The target is a MEDS domain-containing protein from Bacteroidota.

Target sequence: MEPESRHQCFIYEGSPSQKLPVLAAIIKHKLDEGYRCLYLNSAPMVAGMGSTLAALGVDLASEIATSRLILSSEPVSSGGDFNSKEMLGKLEDSLNQAISDGYKGLWASGDMTWEFGSGKDFSKLLEYELGLEEIFIRRKELCGVCQYHQDTLPQDVMRQSLLVHSSIVISDTLTRINPNYLKSTWPADLNTSHALDEMLASLCGNIK

Starting nanobody, numbered sequentially along the chain: EVQLVESGGGLVQAGGSLRLSCVASGITISNSQVAWYRQPPGNERDWVATIYDDTTVYADSVKGRFTVSRDNAKNTLYLQMNSLEPEDTATYYCWDLGRFIWGQGTLVTVSS

Modelled complex:
């Protein structure tokens, strides 16, 4: 198989705050590796990430002041409507700036419920993930983890989007290869719910 | 709409001073990660200085000559540039890192 895409997902259930240590440990490792790290989530989760990183010994004030770490709870799209093309362009510009600033690359993580929930349009999530995967394939300096909260995401939308990810983060030290990953051959209209559900059940069956 | 608008650039003789402003709208600058960058002619954008939660950090090339400050009532970030040298010639930008927004830039030219 071709597990070279660094486009990973973290699938979880239950309280999002209880999962902060997993991503915090990953962020700490990526900071130590020389990456600029970007974490996008709601304001309470951003505050919790900051506290969790500090508990792991990260000098939060210094990492933020030097722009090695970016914790943001602000919507990227103006006007409230999510625009995939705009977000993807901004992300690639941020990657370019990280390289110009001397970092090894950019590690990015966003929560799909926060990005697309609460008055947002989940129908754009698959489009966004496909655009992300195109960047991940083309730009080796981009690493990232898309966060998928099972309890709050529409199950059919989540399952379609997961096919774009080459691996699944289980813990800060464990990933599982996605055997159903359909990178460059991903059908734009892969939405027969039965066939997709069977593929995703095989992928996600032991994440619970 | 979120905007960052830089101003205060111009032509100045070596040894002189300028104060740049970055006025923010649609965001609260005191809660934002905003940095000053500069782009010399024909070159990439270089980091200059950052202020976050009253902590300031400067690039080595500007330490002691440049000062970042913030006026929360005016929602404005400032860059005070003293002892300017020809190497400081650049278009100066402010950048909101978390929102991925650059200003349009303001040109500073240091020479006779």
């Amino acid at each position: 198989m071709e597990p070279e895409s660094r486009h990973q997902c973290f699938i979880y259930e239950g309280s999002p705050s209880q999962k902060l240590p997993v991503l915090a440990a990953i962020i700490k490792h990526k900071l130590d590796e020389g990456y600029r790290c970007l974490y996008l989530n709601s304001a309470p989760m951003v505050a919790g990430m900051g506290s969790t990183l500090a508990a792991l010994g990260v000098d939060l004030a210094s990492e933020i002041a030097t722009s090695r770490l970016i914790l943001s709870s602000e919507p990227v799209s103006s006007g409230g409507d999510f625009n995939s093309k705009e977000m993807l362009g901004k992300l690639e510009d941020s990657l370019n700036q990280a390289i110009s600033d001397g970092y090894k690359g950019l590690w990015a993580s966003g929560d799909m419920t926060w990005e697309f929930g609460s008055g947002k349009d989940f129908s754009k999530l698959l489009e966004y993930e496909l655009g992300l995967e195109e960047i991940f394939i083309r730009r080796k300096e981009l690493c990232g983890v898309c966060q998928y909260h099972q309890d709050t995401l529409p199950q059919d939308v989540m399952r379609q989007s997961l096919l774009v990810h080459s691996s699944i983060v289980i813990s800060d030290t464990l990933t599982r290869i996605n055997p159903n990953y359909l990178k460059s051959t991903w059908p734009a209209d892969l939405n027969t719910s039965h066939a997709l559900d069977e593929m995703l059940a095989s992928l996600c069956g032991n994440i619970k | 709409e979120v905007q960052l608008v830089e101003s205060g650039g111009g032509l100045v003789q070596a040894g002189g001073s300028l104060r740049l402003s970055c006025v923010a709208s649609g965001i609260t600058i005191s809660n934002s990660q905003v940095a000053w960058y500069r782009q010399p002619p024909g070159n990439e954008r270089d980091w200059v200085a950052t202020i976050y939660d009253d902590t300031t950090v400067y690039a080595d090339s500007v330490k002691g000559r440049f000062t970042v400050s913030r006026d929360n009532a005016k929602n404005t970030l400032y860059l005070q540039m003293n002892s300017l040298e020809p190497e400081d010639t650049a278009t100066y930008y402010c950048w909101d890192l978390g929102r991925f927004i650059w200003g349009q830039g303001t040109l500073v030219t240091v020479s006779s």

However plausible they seem, all structures and binding effects here are predictions, not measurements.

The first variant makes the change T55S in the binder's CDR2, where the threonine rests against target A65. Compared with its parent, here the starting design, its predicted binding is equivalent. The serine only grazes A65, and binder F100 loses touch with target M87. The threonine's methyl group appears to contribute little, and the parent stays.

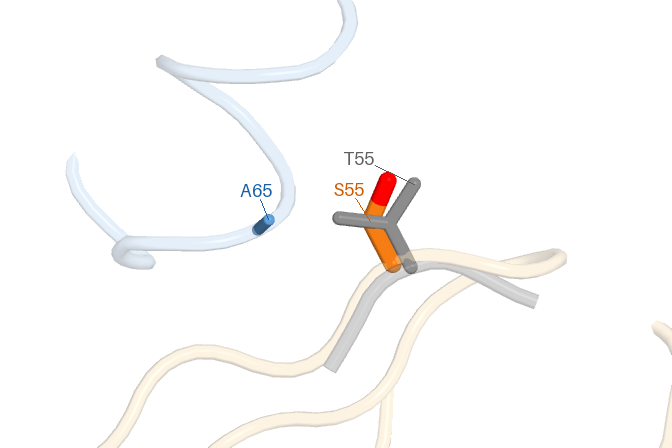
T55S beside target A65, with the old side chain in gray, the new one in orange and target residues in blue. Only one of the repeated predictions is pictured each time, with dashes for its possible hydrogen bonds; some don't hold up in repeat predictions, and the text doesn't count them.

Y52L, also in CDR2, replaces a tyrosine that packs against target I64. The variant's predicted affinity sinks far below the parent's. The model cannot place it reliably on the target, so there are no new contacts to read. Leucine would seem a natural partner for an isoleucine, but matching hydrophobic groups is evidently not enough. Y52 stays.

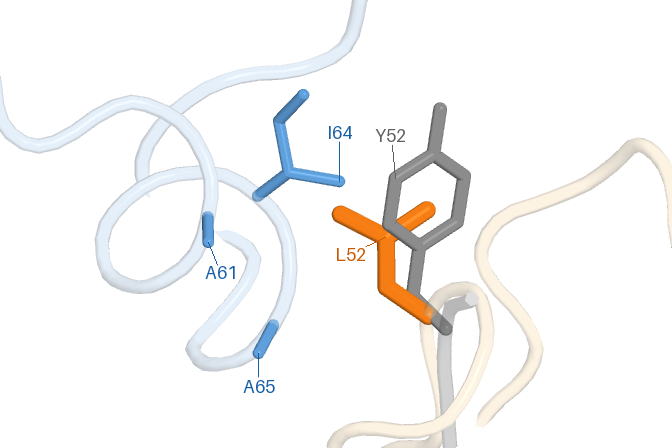
Y52L laid onto the parent's pose, with target A61, I64 and A65.

Y52N puts a small polar amide in place of the same tyrosine next to target I64. The model reports essentially unaltered binding. Asparagine still packs against I64, so the aromatic ring appears dispensable. The contacts do not explain why asparagine is tolerated when leucine is not. The parent is unchanged.

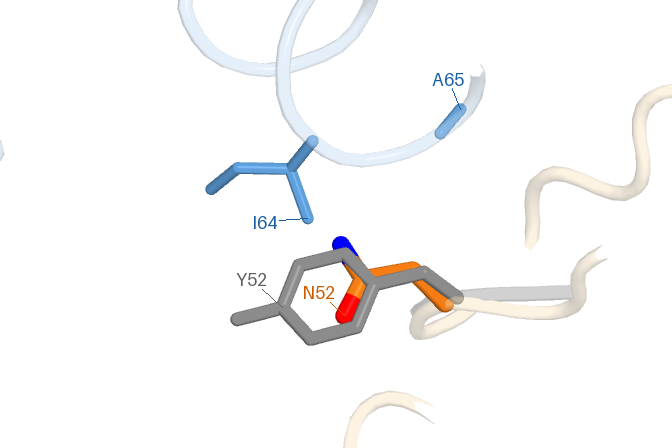
Y52N with target I64 and A65.

V34I enlarges a CDR1 residue that has no steady contact with the target. Built from the parent, this variant is predicted to be the stronger binder. The isoleucine makes no steady contact either, so any benefit is probably indirect. Its extra carbon might improve packing within the nanobody and steady the neighboring Q33, which does reach the target. This variant becomes the parent.

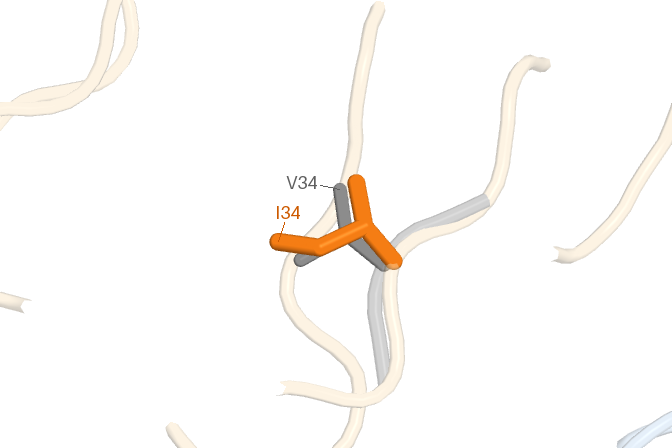
V34I, with no target residue close enough to be drawn.

V57I makes the same substitution in CDR2, where the valine lies against target A65 and T66. Set against the parent, its computed binding is worse. The isoleucine keeps the contact with A65 but loses T66. A larger side chain thus touches less of the target, which suggests that there is little room against this helix. The change is dropped.

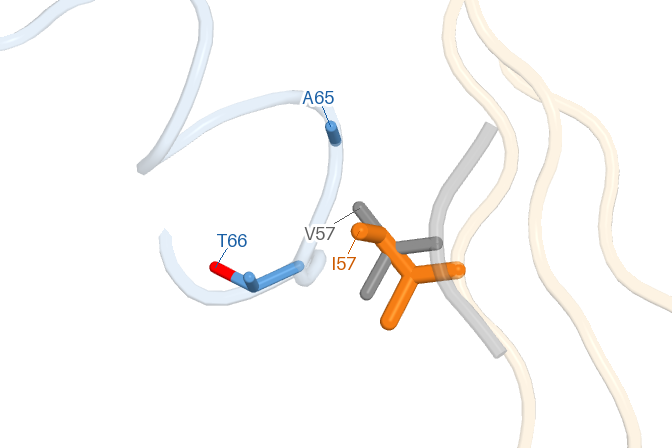
V57I with target A65 and T66.

The next variant combines Y52R and I101Y. In the parent, Y52 packs against target I64, while I101 in CDR3 only brushes target K90. Predicted affinity stays about level with the parent's.

R52 now lies against target L71, and Y101 packs on target K90 and hydrogen-bonds to target E86. The whole binder shifts: its I27 meets target E74, its W47 meets target A65, and its Q33 trades a hydrogen bond to the target backbone at I64 for one at L71. Binder Y37, however, stops packing on target Q97 and D101. Gains and losses seem to cancel, and neither change is kept.

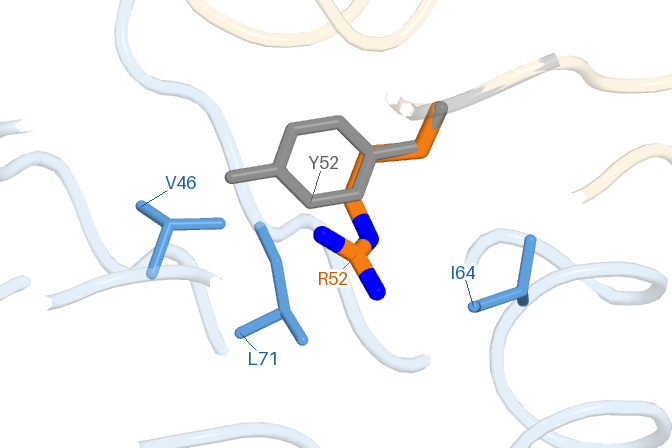
Y52R with target V46, I64 and L71, the old binder laid onto the new pose.

Q33R comes paired with R99H. In CDR1, Q33 hydrogen-bonds to the target backbone at I64 and L69 and packs on I64. In CDR3, R99 lies against target E74 and forms a salt bridge with it. The model indicates severely impaired binding and finds no dependable pose.

A glutamine amide can both donate and accept hydrogen bonds, and the longer arginine, which only donates, may be unable to reproduce its fit against the backbone. Histidine is shorter than arginine and mostly uncharged, so it would probably give up the salt bridge. The two effects cannot be separated here, and both changes are discarded.

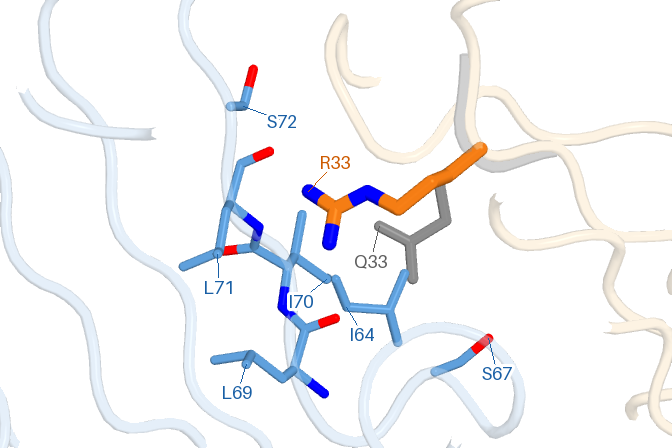
Q33R laid onto the parent's pose, with target I64, S67, L69, I70, L71 and S72.

F100K changes the CDR3 phenylalanine that nestles among target L38, V76, M87, K90 and S94. This variant is predicted to be by far the weaker binder, and its position on the target is uncertain. The patch is largely hydrophobic, and lysine would probably have to shed water from its charged tip to enter it, close to the like charge of K90. F100 stays.

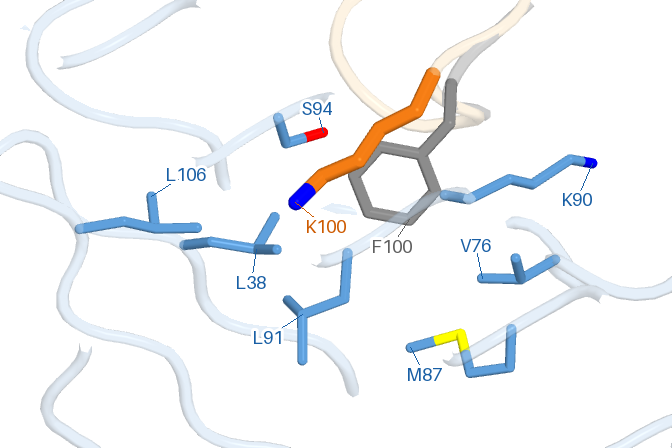
F100K laid onto the parent's pose, with target L38, V76, M87, K90, L91, S94 and L106.

F100E brings the opposite charge to the same position, where the ring contacts target L38, V76, M87, K90 and S94. Against the parent, its predicted binding is much worse, again without a trustworthy pose. Any attraction to K90 apparently cannot pay for the lost nonpolar packing. Since both charges fare badly, the likely problem is burying a charge of either sign. The parent stands.

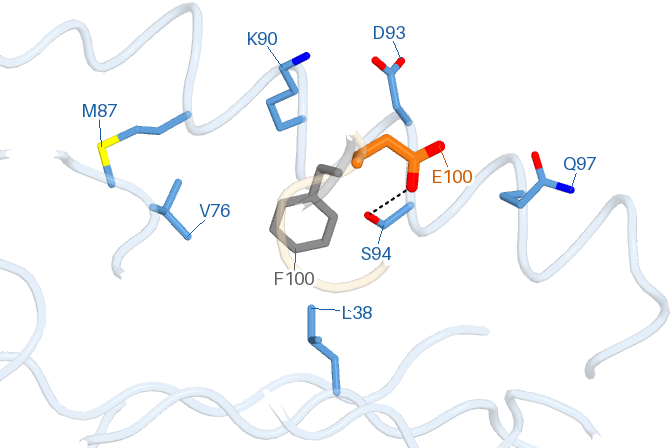
F100E with target L38, V76, M87, K90, D93, S94 and Q97.

L97W and R99K change CDR3 together. L97 packs against target S67 and I70, and R99 makes the salt bridge to target E74. The variant's modelled affinity falls far below the parent's, and no reliable complex emerges. Lysine preserves the positive charge, so the bulky tryptophan crowding the leucine's site is the more natural suspect, although this pair does not isolate it. Neither change is carried forward.

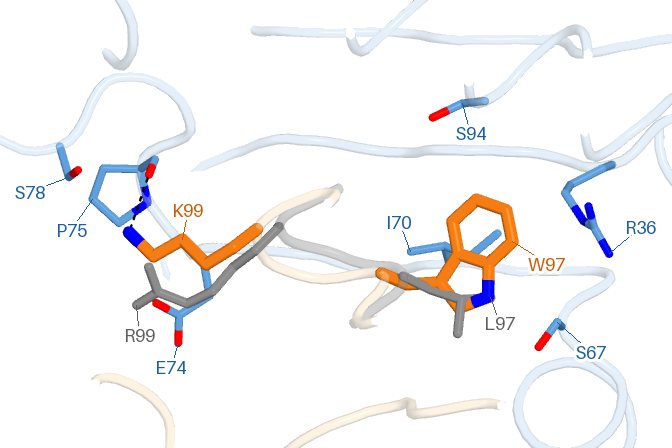
L97W and R99K with target R36, S67, I70, E74, P75, S78 and S94.

V57G removes the CDR2 side chain that rests on target A65 and T66. The model predicts improved binding. The backbone of G57 now hydrogen-bonds directly to the backbone of target A65. Elsewhere, binder W47 packs on target T66, binder T55 reaches target A61, and binder Y37 gains a hydrogen bond to target R36.

Taken with the result for isoleucine, this suggests that bulk at position 57 holds the binder away from the helix, and that removing it lets neighboring residues settle closer. This variant, carrying V34I and V57G, is the new parent.

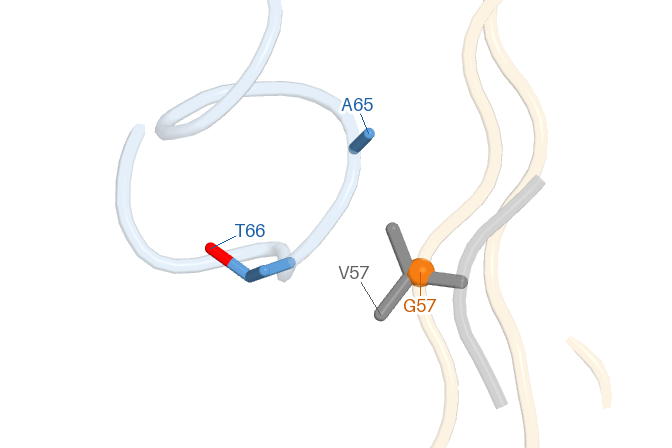
V57G with target A65 and T66.

G57D and G98F each add a side chain to a glycine. G57 makes the backbone hydrogen bond with target A65, and the backbone of G98, in CDR3, hydrogen-bonds to target S72. The variant is expected to bind far more weakly than its parent, and the model settles on no convincing pose. Both glycines bring the main chain close to the target, so either side chain could obstruct the approach or distort the local backbone. Both glycines are retained.

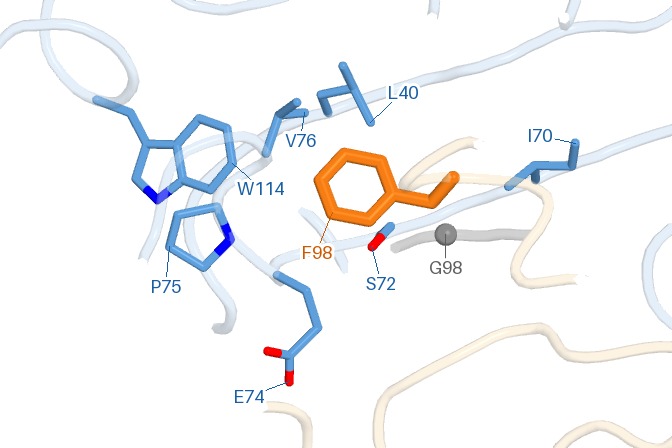
G98F with target L40, I70, S72, E74, P75, V76 and W114.

A35E replaces a CDR1 alanine that only just reaches target S67. Its computed binding is judged equivalent to the parent's. The glutamate hydrogen-bonds to S67 and the pose shifts, bringing binder I27 and T28 to target E74 and binder N31 to target S73.

In exchange, binder T50 loses its own hydrogen bond to target S67, Q33 stops packing on target I64, and G57 loses its bond to target A65. The new interactions seem merely to replace old ones, so the parent stays.

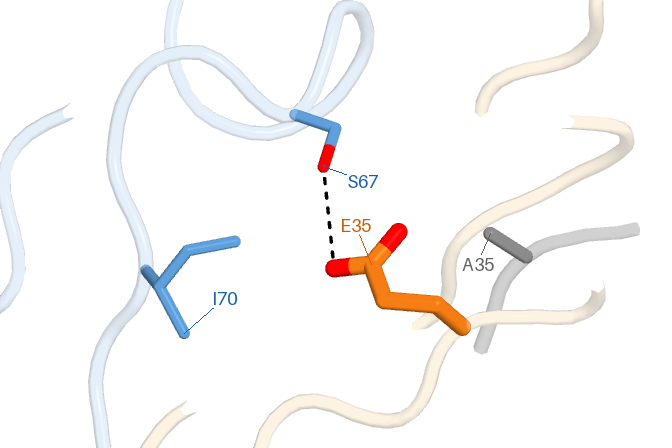
A35E with target S67 and I70.

T55Q is combined with F100W. In the current parent, T55 touches target A61 and A65, and F100 packs on target L38, V76 and K90. Predicted affinity drops below the parent's.

The tryptophan keeps those contacts and adds target L40, L91 and S94, while binder R99 gains a hydrogen bond to the target backbone at P75. Q55, however, holds only A61, and the bond between binder G57 and target A65 disappears. The large ring may strain the fit, or the glutamine may loosen CDR2. Broader contact at one site does not ensure a better complex, and both changes are dropped.

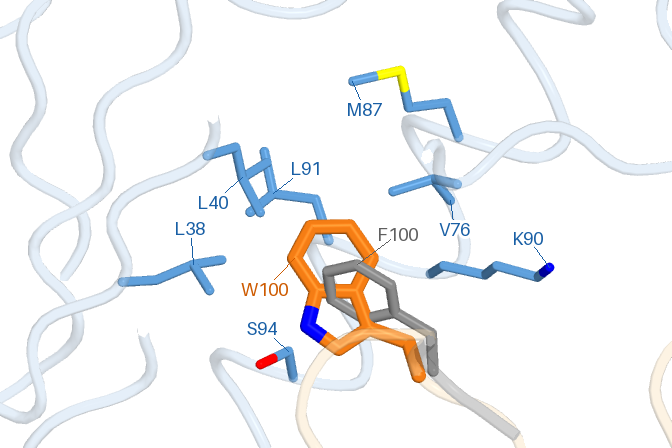
F100W with target L38, L40, V76, M87, K90, L91 and S94.

D53G and F100M come next. D53, in CDR2, has no steady target contact, and F100 lies against target L38, V76 and K90. The model's verdict is improved binding. The methionine keeps these contacts and also reaches target M87, L91 and S94. G53 stays clear of the target, and the backbone bond from binder G57 to target A65 is lost.

A flexible, nonpolar methionine may follow the contours of this patch better than a rigid ring. Glycine could also ease the CDR2 turn, so the credit belongs to the pair. This variant becomes the parent.

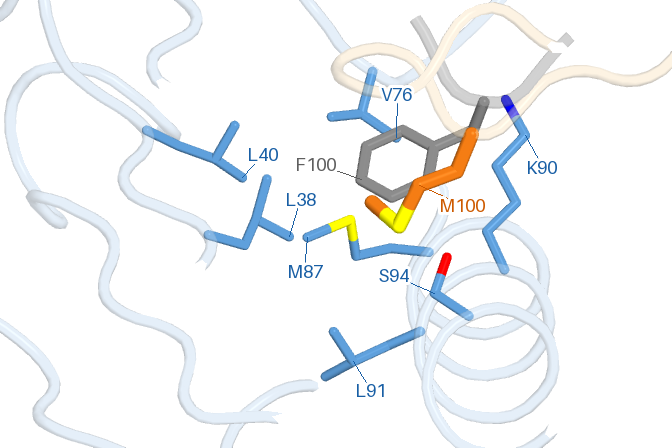
F100M with target L38, L40, V76, M87, K90, L91 and S94.

R99V removes the CDR3 arginine that packs on target E74 and pairs with its charge. The variant is predicted to be neither stronger nor weaker than the parent. Valine still packs on E74, binder S32 now hydrogen-bonds to it, and binder I101 packs on target K90.

Against that, binder D96 comes close to the like charge of target E74, Q33 stops packing on target I64, and M100 loses target V76. The salt bridge appears replaceable, perhaps because an exposed ion pair adds little and S32 partly compensates. R99 is retained.

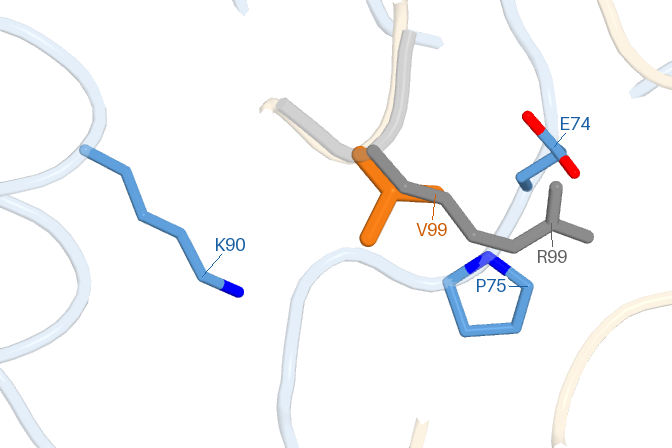
R99V with target E74, P75 and K90.

The best design overall carries V34I, D53G, V57G and F100M. It is predicted to bind far better than the starting nanobody, with a confidently modelled interface.

Final sequence: EVQLVESGGGLVQAGGSLRLSCVASGITISNSQIAWYRQPPGNERDWVATIYGDTTGYADSVKGRFTVSRDNAKNTLYLQMNSLEPEDTATYYCWDLGRMIWGQGTLVTVSS

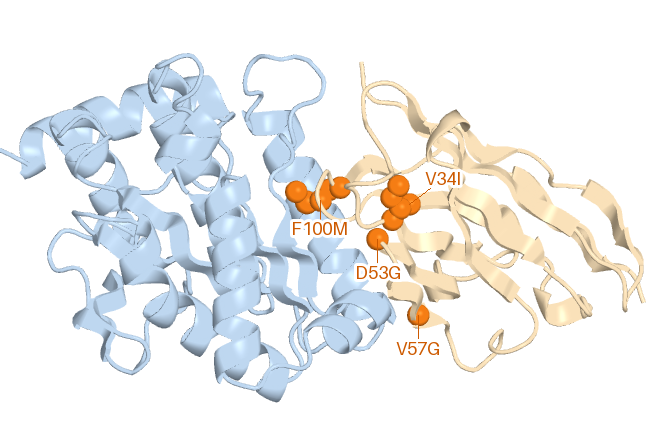
The final complex, with the target in pale blue, the binder in pale orange and the side chains that differ from the start as orange spheres.

The predictions favor a nonpolar side chain at binder position 100, filling the patch formed by target L38, V76, M87, K90, L91 and S94. Phenylalanine serves, and methionine, tried together with G53, gives the best design. Along the target helix bearing A61, I64, A65 and T66, they favor a close approach, with glycine at binder position 57 and Y52, T55 and W47 supplying the packing. Isoleucine at binder position 34 appears to help without touching the target.

The best design also keeps Q33 bonded to the target backbone at I64 and L69, L97 against target S67 and I70, and glycine at 98, although these were changed only in pairs. Binder Y37, E44, R45, W95 and W102 engage the target helix from D93 to D101 through hydrogen bonds, packing and a salt bridge, but were never varied. Binder positions 35 and 99 look more forgiving.

The predictions argue against either charge at position 100, extra bulk at 57 and leucine at 52. Less certainly, they also discourage larger side chains at 33, 97 and 98.